# A minibinder against an AraC family transcriptional regulator

## The starting design

The starting design is an 89-residue helical minibinder. Its target is an AraC family transcriptional regulator from Eubacteriales, possibly just one domain of it.

Target sequence: MSLNFAHPRDPVHRQRVLDGESTIDRYLSHQFKTYTGMPLIQFIIKKRLTAARNMIRSGMPAMDACMLCGFNDYSNFHKAFKKEFGKSPKEFRKI

Starting binder sequence: MSKPFKKFIKKMNKVTQKGLKEGKSKRETLRELKEIIDDFYEKHPEYKREAEEYLENPKKPPKSEEAREARKLLLVIKLNLSLVLDIFN

Modelled complex:
């Protein structure tokens, strides 16, 4: 299965994406920070934490959600999760 | 979780930040995700079958460990595809 994504509109952008050089990705990362006010790494962490929260809300044990979402250290996950959502992972599990 | 599934999770979750560090394109990064997924499905066709069954009948409860793990596998795939699509646009 091909995982090709929709092309950017200009040829330079398309060429760099296709050729493996990511000048456009650096540009988009820079624009992302400027537009959102959030460093790209923080966006990645927030998206992983949000996914973990949804898994925990659905009944998944917090340790499993931590692992599935790419956190290597439960203590760091717990701290980041509480910072992002105001409550510990355990407090979000409904059942 | 089985040891092969834990390895799959680790490989999948490393792709986005590795691609950023190495200056990979969206296309190369999506290709790496696809290769990890295809390799896992080739070695574990029961997980592919269970994942396809779940997508067709999402309300049916899982009746095996493979069915439960296939749902977790799909969550890992969804997360990492979404990350690449959001970041490498």
């Amino acid at each position: 299965m091909s995982l090709n994504f929709a092309h950017p509109r200009d040829p330079v952008h398309r060429q760099r994406v296709l050729d493996g050089e990511s000048t456009i990705d650096r540009y988009l990362s820079h624009q992302f920070k400027t537009y959102t006010g959030m460093p790209l790494i923080q966006f990645i962490i927030k998206k992983r934490l949000t996914a973990a929260r949804n898994m925990i809300r659905s009944g998944m044990p917090a340790m499993d959600a931590c692992m599935l979402c790419g956190f290597n250290d439960y203590s760091n996950f717990h701290k980041a999760f509480k910072k992002e959502f105001g409550k510990s992972p355990k407090e979000f599990r409904k059942i | 979780m089985s040891k092969p599934f834990k390895k799959f999770i680790k490989k999948m979750n490393k792709v986005t930040q590795k691609g950023l560090k190495e200056g990979k394109s969206k296309r190369e990064t999506l290709r790496e995700l696809k290769e990890i997924i295809d390799d896992f499905y080739e070695k574990h066709p029961e997980y592919k079958r269970e994942a396809e069954e779940y997508l067709e009948n999402p309300k049916k409860p899982p009746k095996s460990e493979e069915a439960r793990e296939a749902r977790k596998l799909l969550l890992v795939i969804k997360l990492n595809l979404s990350l690449v699509l959001d970041i490498f646009n």

Helices 1 and 4 of the binder face the target. On helix 1, Ile9 rests on target Leu68, Asn13 hydrogen-bonds to target Arg48, and Leu20 meets target Leu40. Helix 4 lays a row of hydrophobic side chains along the surface, flanked by salt bridges from Lys72 to target Asp64 and from Asp86 to target Lys47.

All structures and outcomes here are computed, and none has been confirmed by experiment. Swaps are always in the binder, and each variant is built on and compared with the running best.

## Thr16Arg, Gly23Ser, Leu79Ala

This variant has arginine in place of Thr16, serine in place of Gly23 and alanine in place of Leu79. Thr16 grazes target Ile44, Gly23 grazes target Glu21 and Ser22, and Leu79 packs against target Ala51 and Cys69.

Predicted affinity decreases sharply, and no reliable pose emerges. Alanine may leave a hydrophobic gap, though the other swaps could contribute.

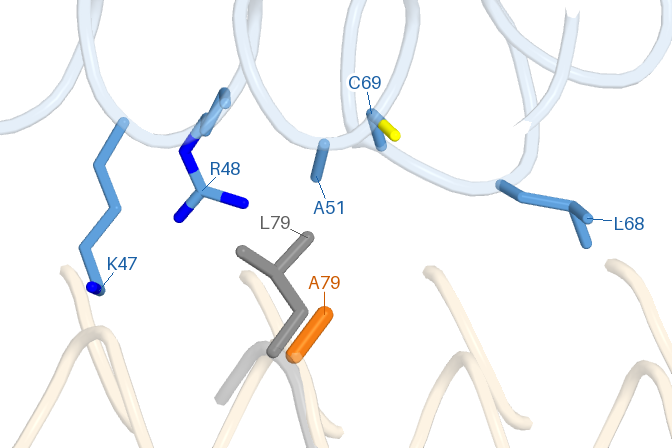
Leu79Ala, overlaid on the earlier pose near target Ala51 and Cys69, with the old side chain gray, the new one orange and target residues blue. In every panel, a dashed line is a polar contact in that particular model; only those that persist from model to model count as bonds in the text.

## Glu28Phe, Asn89Leu

Phenylalanine goes in place of Glu28, which has no lasting target contact, and leucine in place of Asn89, which brushes target Phe5 and Leu28.

The variant is expected to be a much weaker binder, and its placement is uncertain. The slight original contacts do not explain this.

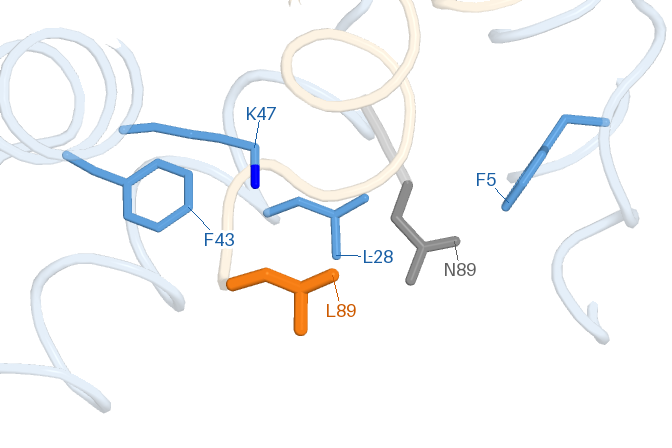
Asn89Leu, overlaid on the earlier pose near target Phe5 and Leu28.

## Leu30Met

The only swap is methionine in place of Leu30, a helix 2 residue with no steady target contact.

Predicted binding is stronger, and this becomes the running best. Met30 also stays off the target, but the pose shifts, suggesting an indirect effect.

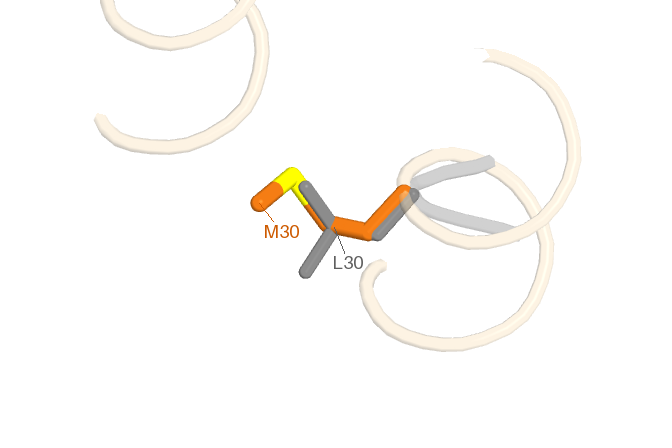
Leu30Met, with the old binder overlaid on the new pose and no target residue close enough to draw.

## Lys60Arg, Asn89Pro

Two loop positions change, with arginine in place of Lys60 and proline in place of Asn89. Lys60 is off the interface, while Asn89 now rests on target Phe5.

The pair is predicted to be deleterious. Arg60 stays clear, and Pro89 only grazes target Leu28. Binder Leu20 gains a backbone hydrogen bond with target Asp25 but leaves target Leu40, and the backbone of binder Asn13 loses its bond to target Arg48. These losses may outweigh the gain.

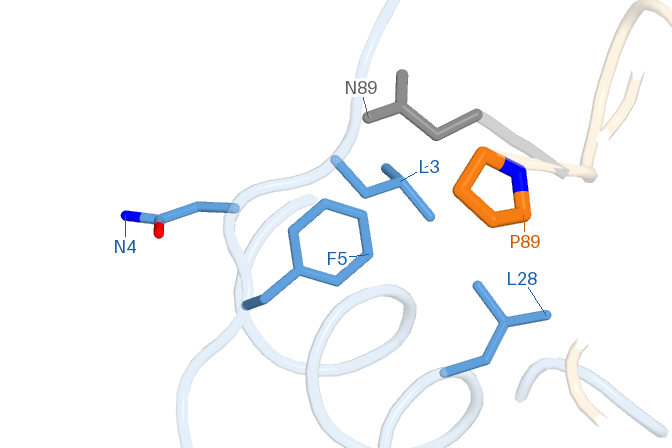
Asn89Pro near target Phe5 and Leu28.

## Asn13Gln

Here glutamine stands in place of Asn13. This helix 1 residue hydrogen-bonds to target Arg48 and the backbone of target Leu68, and packs against target Gly70.

Predicted binding is far weaker, with no trustworthy pose. Glutamine keeps the amide but adds a methylene, so the hydrogen bonds probably depend on asparagine's exact reach.

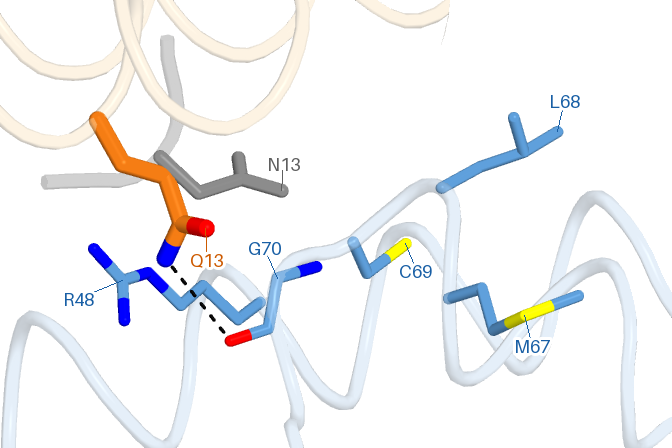
Asn13Gln near target Arg48, Leu68 and Gly70.

## Leu20Val, Ile87Val, Asn89Pro

This variant puts valine in place of both Leu20 and Ile87, and proline in place of Asn89. Leu20 touches target Leu40, Ile87 covers target Leu40, Phe43 and Ile44, and Asn89 meets target Phe5.

Predicted affinity decreases steeply. Both valines keep the old partners, and Val20 adds target Ile44, but Pro89 loses contact. The pose shifts, breaking hydrogen bonds from binder Asn13 to target Arg48 and from binder Ser82 to target Lys47, a plausible source of the penalty.

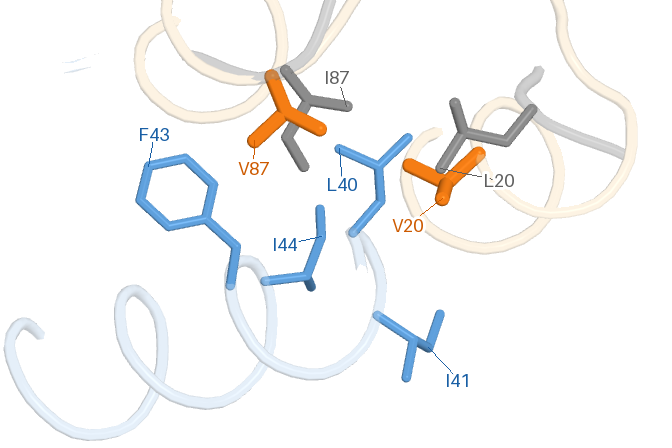
Ile87Val and Leu20Val near target Leu40, Phe43 and Ile44, with the old binder overlaid on the new pose.

## Lys6Asp, Asn80Tyr, Ser82Asp

Aspartate goes in place of both Lys6 and Ser82, and tyrosine in place of Asn80. Lys6 lies against target Met67, Asn80 skims target Arg48, and Ser82 hydrogen-bonds to target Lys47.

A much weaker binder is expected, and no dependable pose is found. Aspartate could in principle pair with target Lys47, but fit may matter more than charge here. The swaps cannot be judged separately.

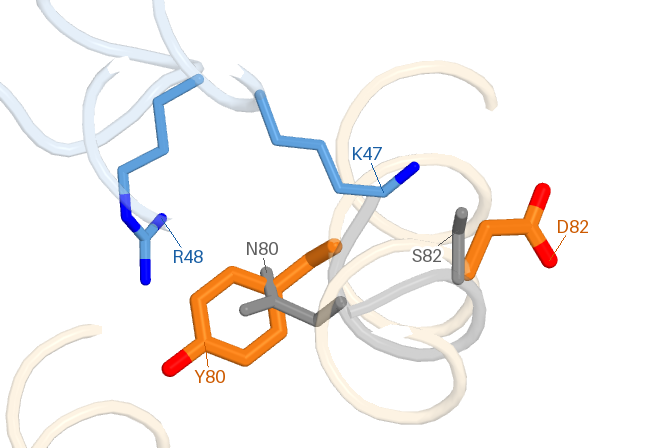
Ser82Asp and Asn80Tyr, overlaid on the earlier pose near target Lys47 and Arg48.

## Leu83Tyr, Asp86Ala

Helix 4 receives tyrosine in place of Leu83 and alanine in place of Asp86. Leu83 sits against target Ile44 and Lys47, while Asp86 touches target Phe43 and forms the salt bridge with that lysine.

The combination is predicted to be strongly deleterious, leaving the pose unresolved. Alanine cannot make the salt bridge, and tyrosine may be too bulky.

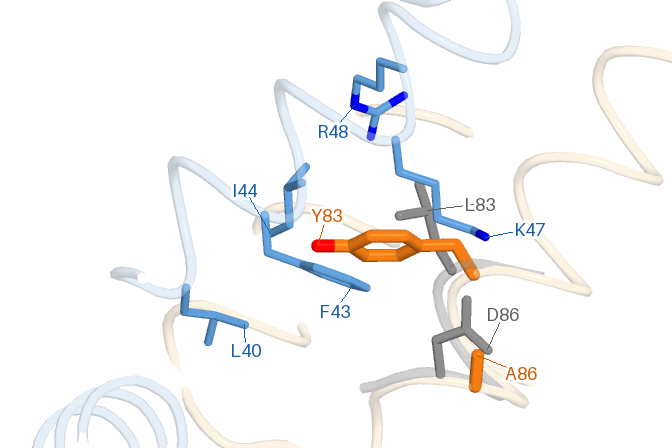
Asp86Ala and Leu83Tyr, overlaid on the earlier pose near target Phe43, Ile44 and Lys47.

## Gln17Lys, Lys21Glu, Ser82Lys

Lysine appears in place of both Gln17 and Ser82, and glutamate in place of Lys21. Gln17 rests on target Ile44, Lys21 brushes target Asp25, and Ser82 bonds to target Lys47.

Predicted binding is much weaker, without a credible pose. Repulsion may contribute, since Glu21 would sit near target Asp25 and Lys82 near target Lys47. Both replacements tried for Ser82 are also larger than serine.

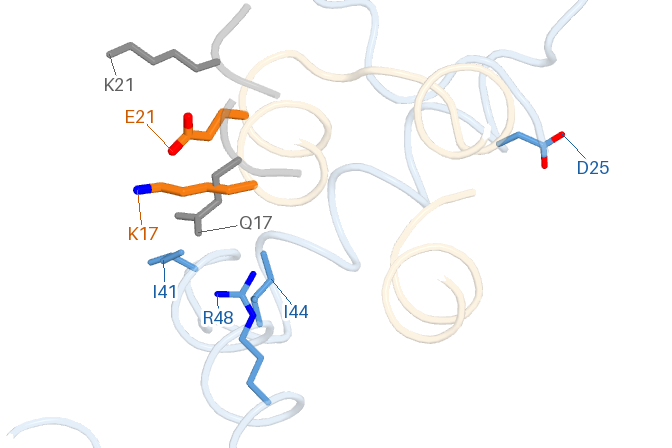
Gln17Lys and Lys21Glu near target Asp25, Ile44 and Arg48.

## Glu22Met, Val76Leu, Asn80Ala

The swaps are methionine in place of Glu22, leucine in place of Val76 and alanine in place of Asn80. Val76 packs against target Leu68, while Glu22 and Asn80 only graze target Glu21 and Arg48, respectively.

Predicted affinity decreases greatly, and the binder cannot be placed with confidence. Crowding of target Leu68 by the larger leucine is one possible cause.

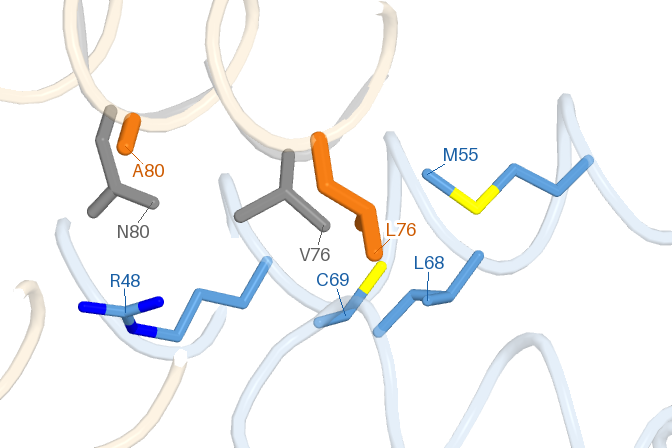
Val76Leu and Asn80Ala, overlaid on the earlier pose near target Arg48 and Leu68.

## Glu22Gly, Leu75Ile

This variant has glycine in place of Glu22, which skims target Glu21, and isoleucine in place of Leu75, which rests on target Met55.

It is expected to be a far weaker binder and has no reliable pose. Glycine may loosen helix 1, or isoleucine's branch near the backbone may fit poorly against target Met55.

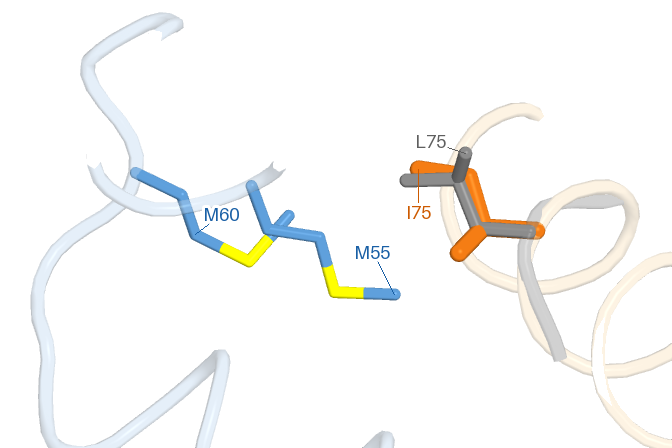
Leu75Ile, overlaid on the earlier pose near target Met55 and Met60.

## Ile9Val, Thr16Val, Leu81Ile

Valine goes in place of both Ile9 and Thr16, and isoleucine in place of Leu81. Ile9 contacts target Met67 and Leu68, while the other two currently make no steady contact.

Predicted affinity increases, and all three swaps are carried forward. Val9 keeps both partners, Val16 grazes target Ile44, and Ile81 stays off the interface. The pose shifts and binder Lys6 leaves target Met67. A nonpolar valine may suit Ile44 better than threonine does, but no swap is isolated.

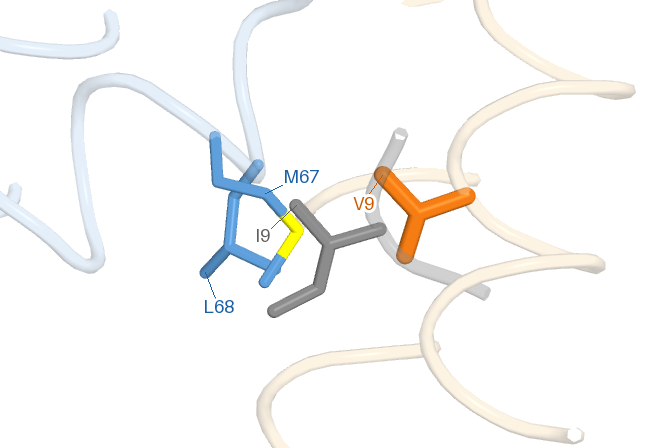
Ile9Val near target Met67 and Leu68.

## Tyr54Phe, Glu66Ala, Ile87Val

Next come phenylalanine in place of Tyr54, alanine in place of Glu66 and valine in place of Ile87. Only Ile87 has steady contacts, with target Leu40, Phe43 and Ile44.

The set is predicted to be beneficial and joins the running best. Phe54 and Ala66 stay clear, and Val87 keeps target Leu40 and Phe43. As the pose shifts, binder Gln17 meets target Ile44 and binder Lys6 regains target Met67, while binder Met1 leaves target Asp64 and binder Val9 leaves Met67. Val87 also appeared in an unfavorable variant, so its value probably depends on the accompanying swaps.

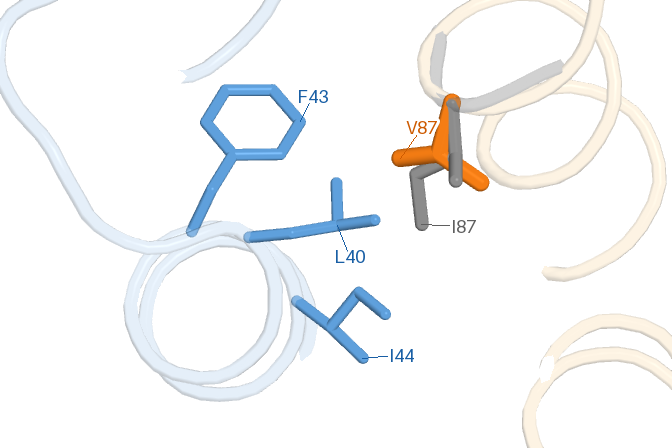
Ile87Val near target Leu40, Phe43 and Ile44, with the old binder overlaid on the new pose.

## Lys6Ser, Lys24Gln, Leu79Lys

This variant puts serine in place of Lys6, glutamine in place of Lys24 and lysine in place of Leu79. Lys6 touches target Met67, Lys24 is off the interface, and Leu79 nestles against target Arg48, Ala51 and Cys69.

Predicted binding is far weaker, and no convincing pose results. Lysine would bring a positive charge into a hydrophobic site beside target Arg48. Together with the alanine variant, this suggests that position 79 needs nonpolar bulk, though neither swap was tested alone.

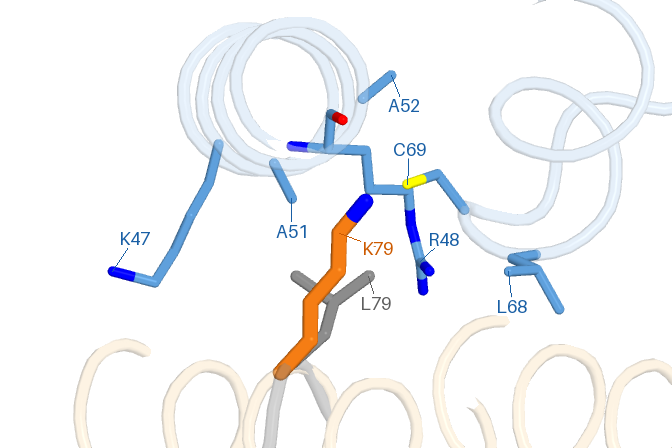
Leu79Lys, overlaid on the earlier pose near target Arg48, Ala51 and Cys69.

## Lys21Arg, Lys24Arg, Asp86His

Arginine stands in place of both Lys21 and Lys24, neither of which holds a steady contact. Histidine goes in place of Asp86, the partner of target Phe43 and Lys47.

Predicted affinity decreases by a wide margin. The arginines stay off the target, while His86 only brushes target Phe43 and makes no salt bridge. In the shifted pose, binder Val87 gains target Ile44, binder Gln17 loses it, and binder Ser82 no longer bonds to target Lys47. Losing both polar links to that lysine is the likely cost.

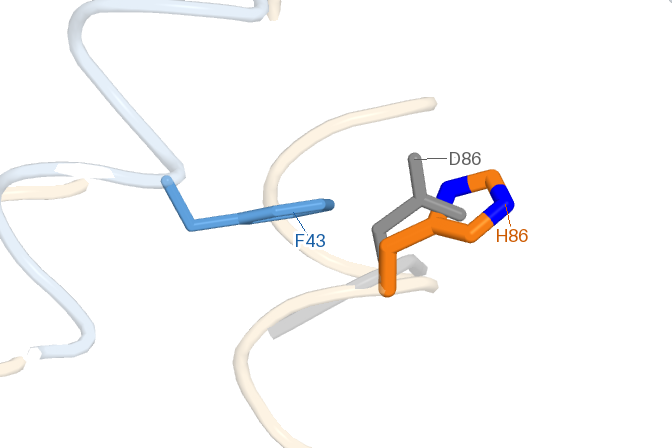
Asp86His near target Phe43, with the old binder overlaid on the new pose.

## Met30Lys, Leu85Lys

Lysine goes in place of both Met30 on helix 2 and Leu85 on helix 4. Neither old residue has a lasting target contact.

The variant is expected to be a stronger binder and becomes the running best. Neither lysine contacts the target steadily, so the contacts leave the gain unexplained.

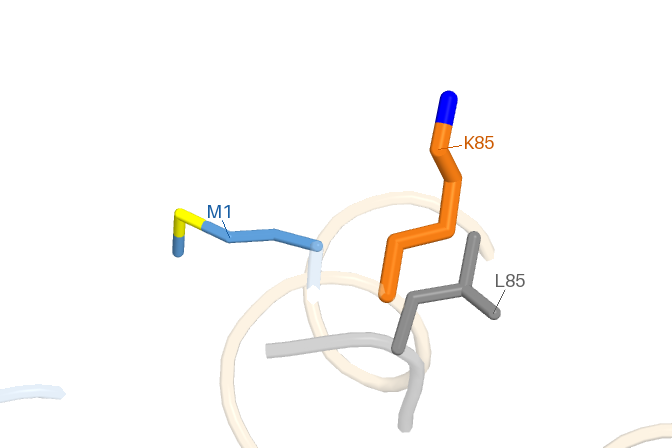
Leu85Lys near target Met1.

## What this target wants from a binder

That last variant is the best overall, with a confidently modelled interface and far stronger predicted binding than the start. It carries Val9, Val16, Lys30, Phe54, Ala66, Ile81, Lys85 and Val87.

Final binder sequence: MSKPFKKFVKKMNKVVQKGLKEGKSKRETKRELKEIIDDFYEKHPEYKREAEEFLENPKKPPKSEAAREARKLLLVIKLNISLVKDVFN

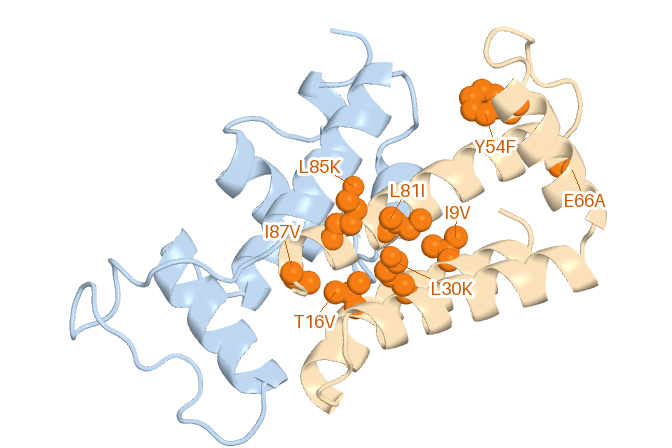
The final complex, with the target pale blue, the binder pale orange and side chains that differ from the start as orange spheres.

The predictions favor a stripe of medium-sized aliphatic side chains. Binder Val9 and Val76 cover target Leu68, Leu75 meets target Met55, and Leu79 sits on target Ala51 and Cys69. Farther along, binder Leu83 rests on target Ile44, while Leu20 and Val87 share target Leu40.

They also favor precisely sized polar partners: asparagine at binder position 13 for target Arg48 and the Leu68 backbone, and serine at 82 with aspartate at 86 for target Lys47. Binder Lys72 retains its salt bridge to target Asp64, though it was never varied.

The clearest thing to avoid is lengthening Asn13 to glutamine. Evidence from combined swaps also argues against shrinking or charging Leu79, enlarging Val76, Ser82 or Leu83, removing the charge of Asp86, and replacing Asn89. The predicted gains come from variants that make only conservative swaps at the interface or change residues outside it.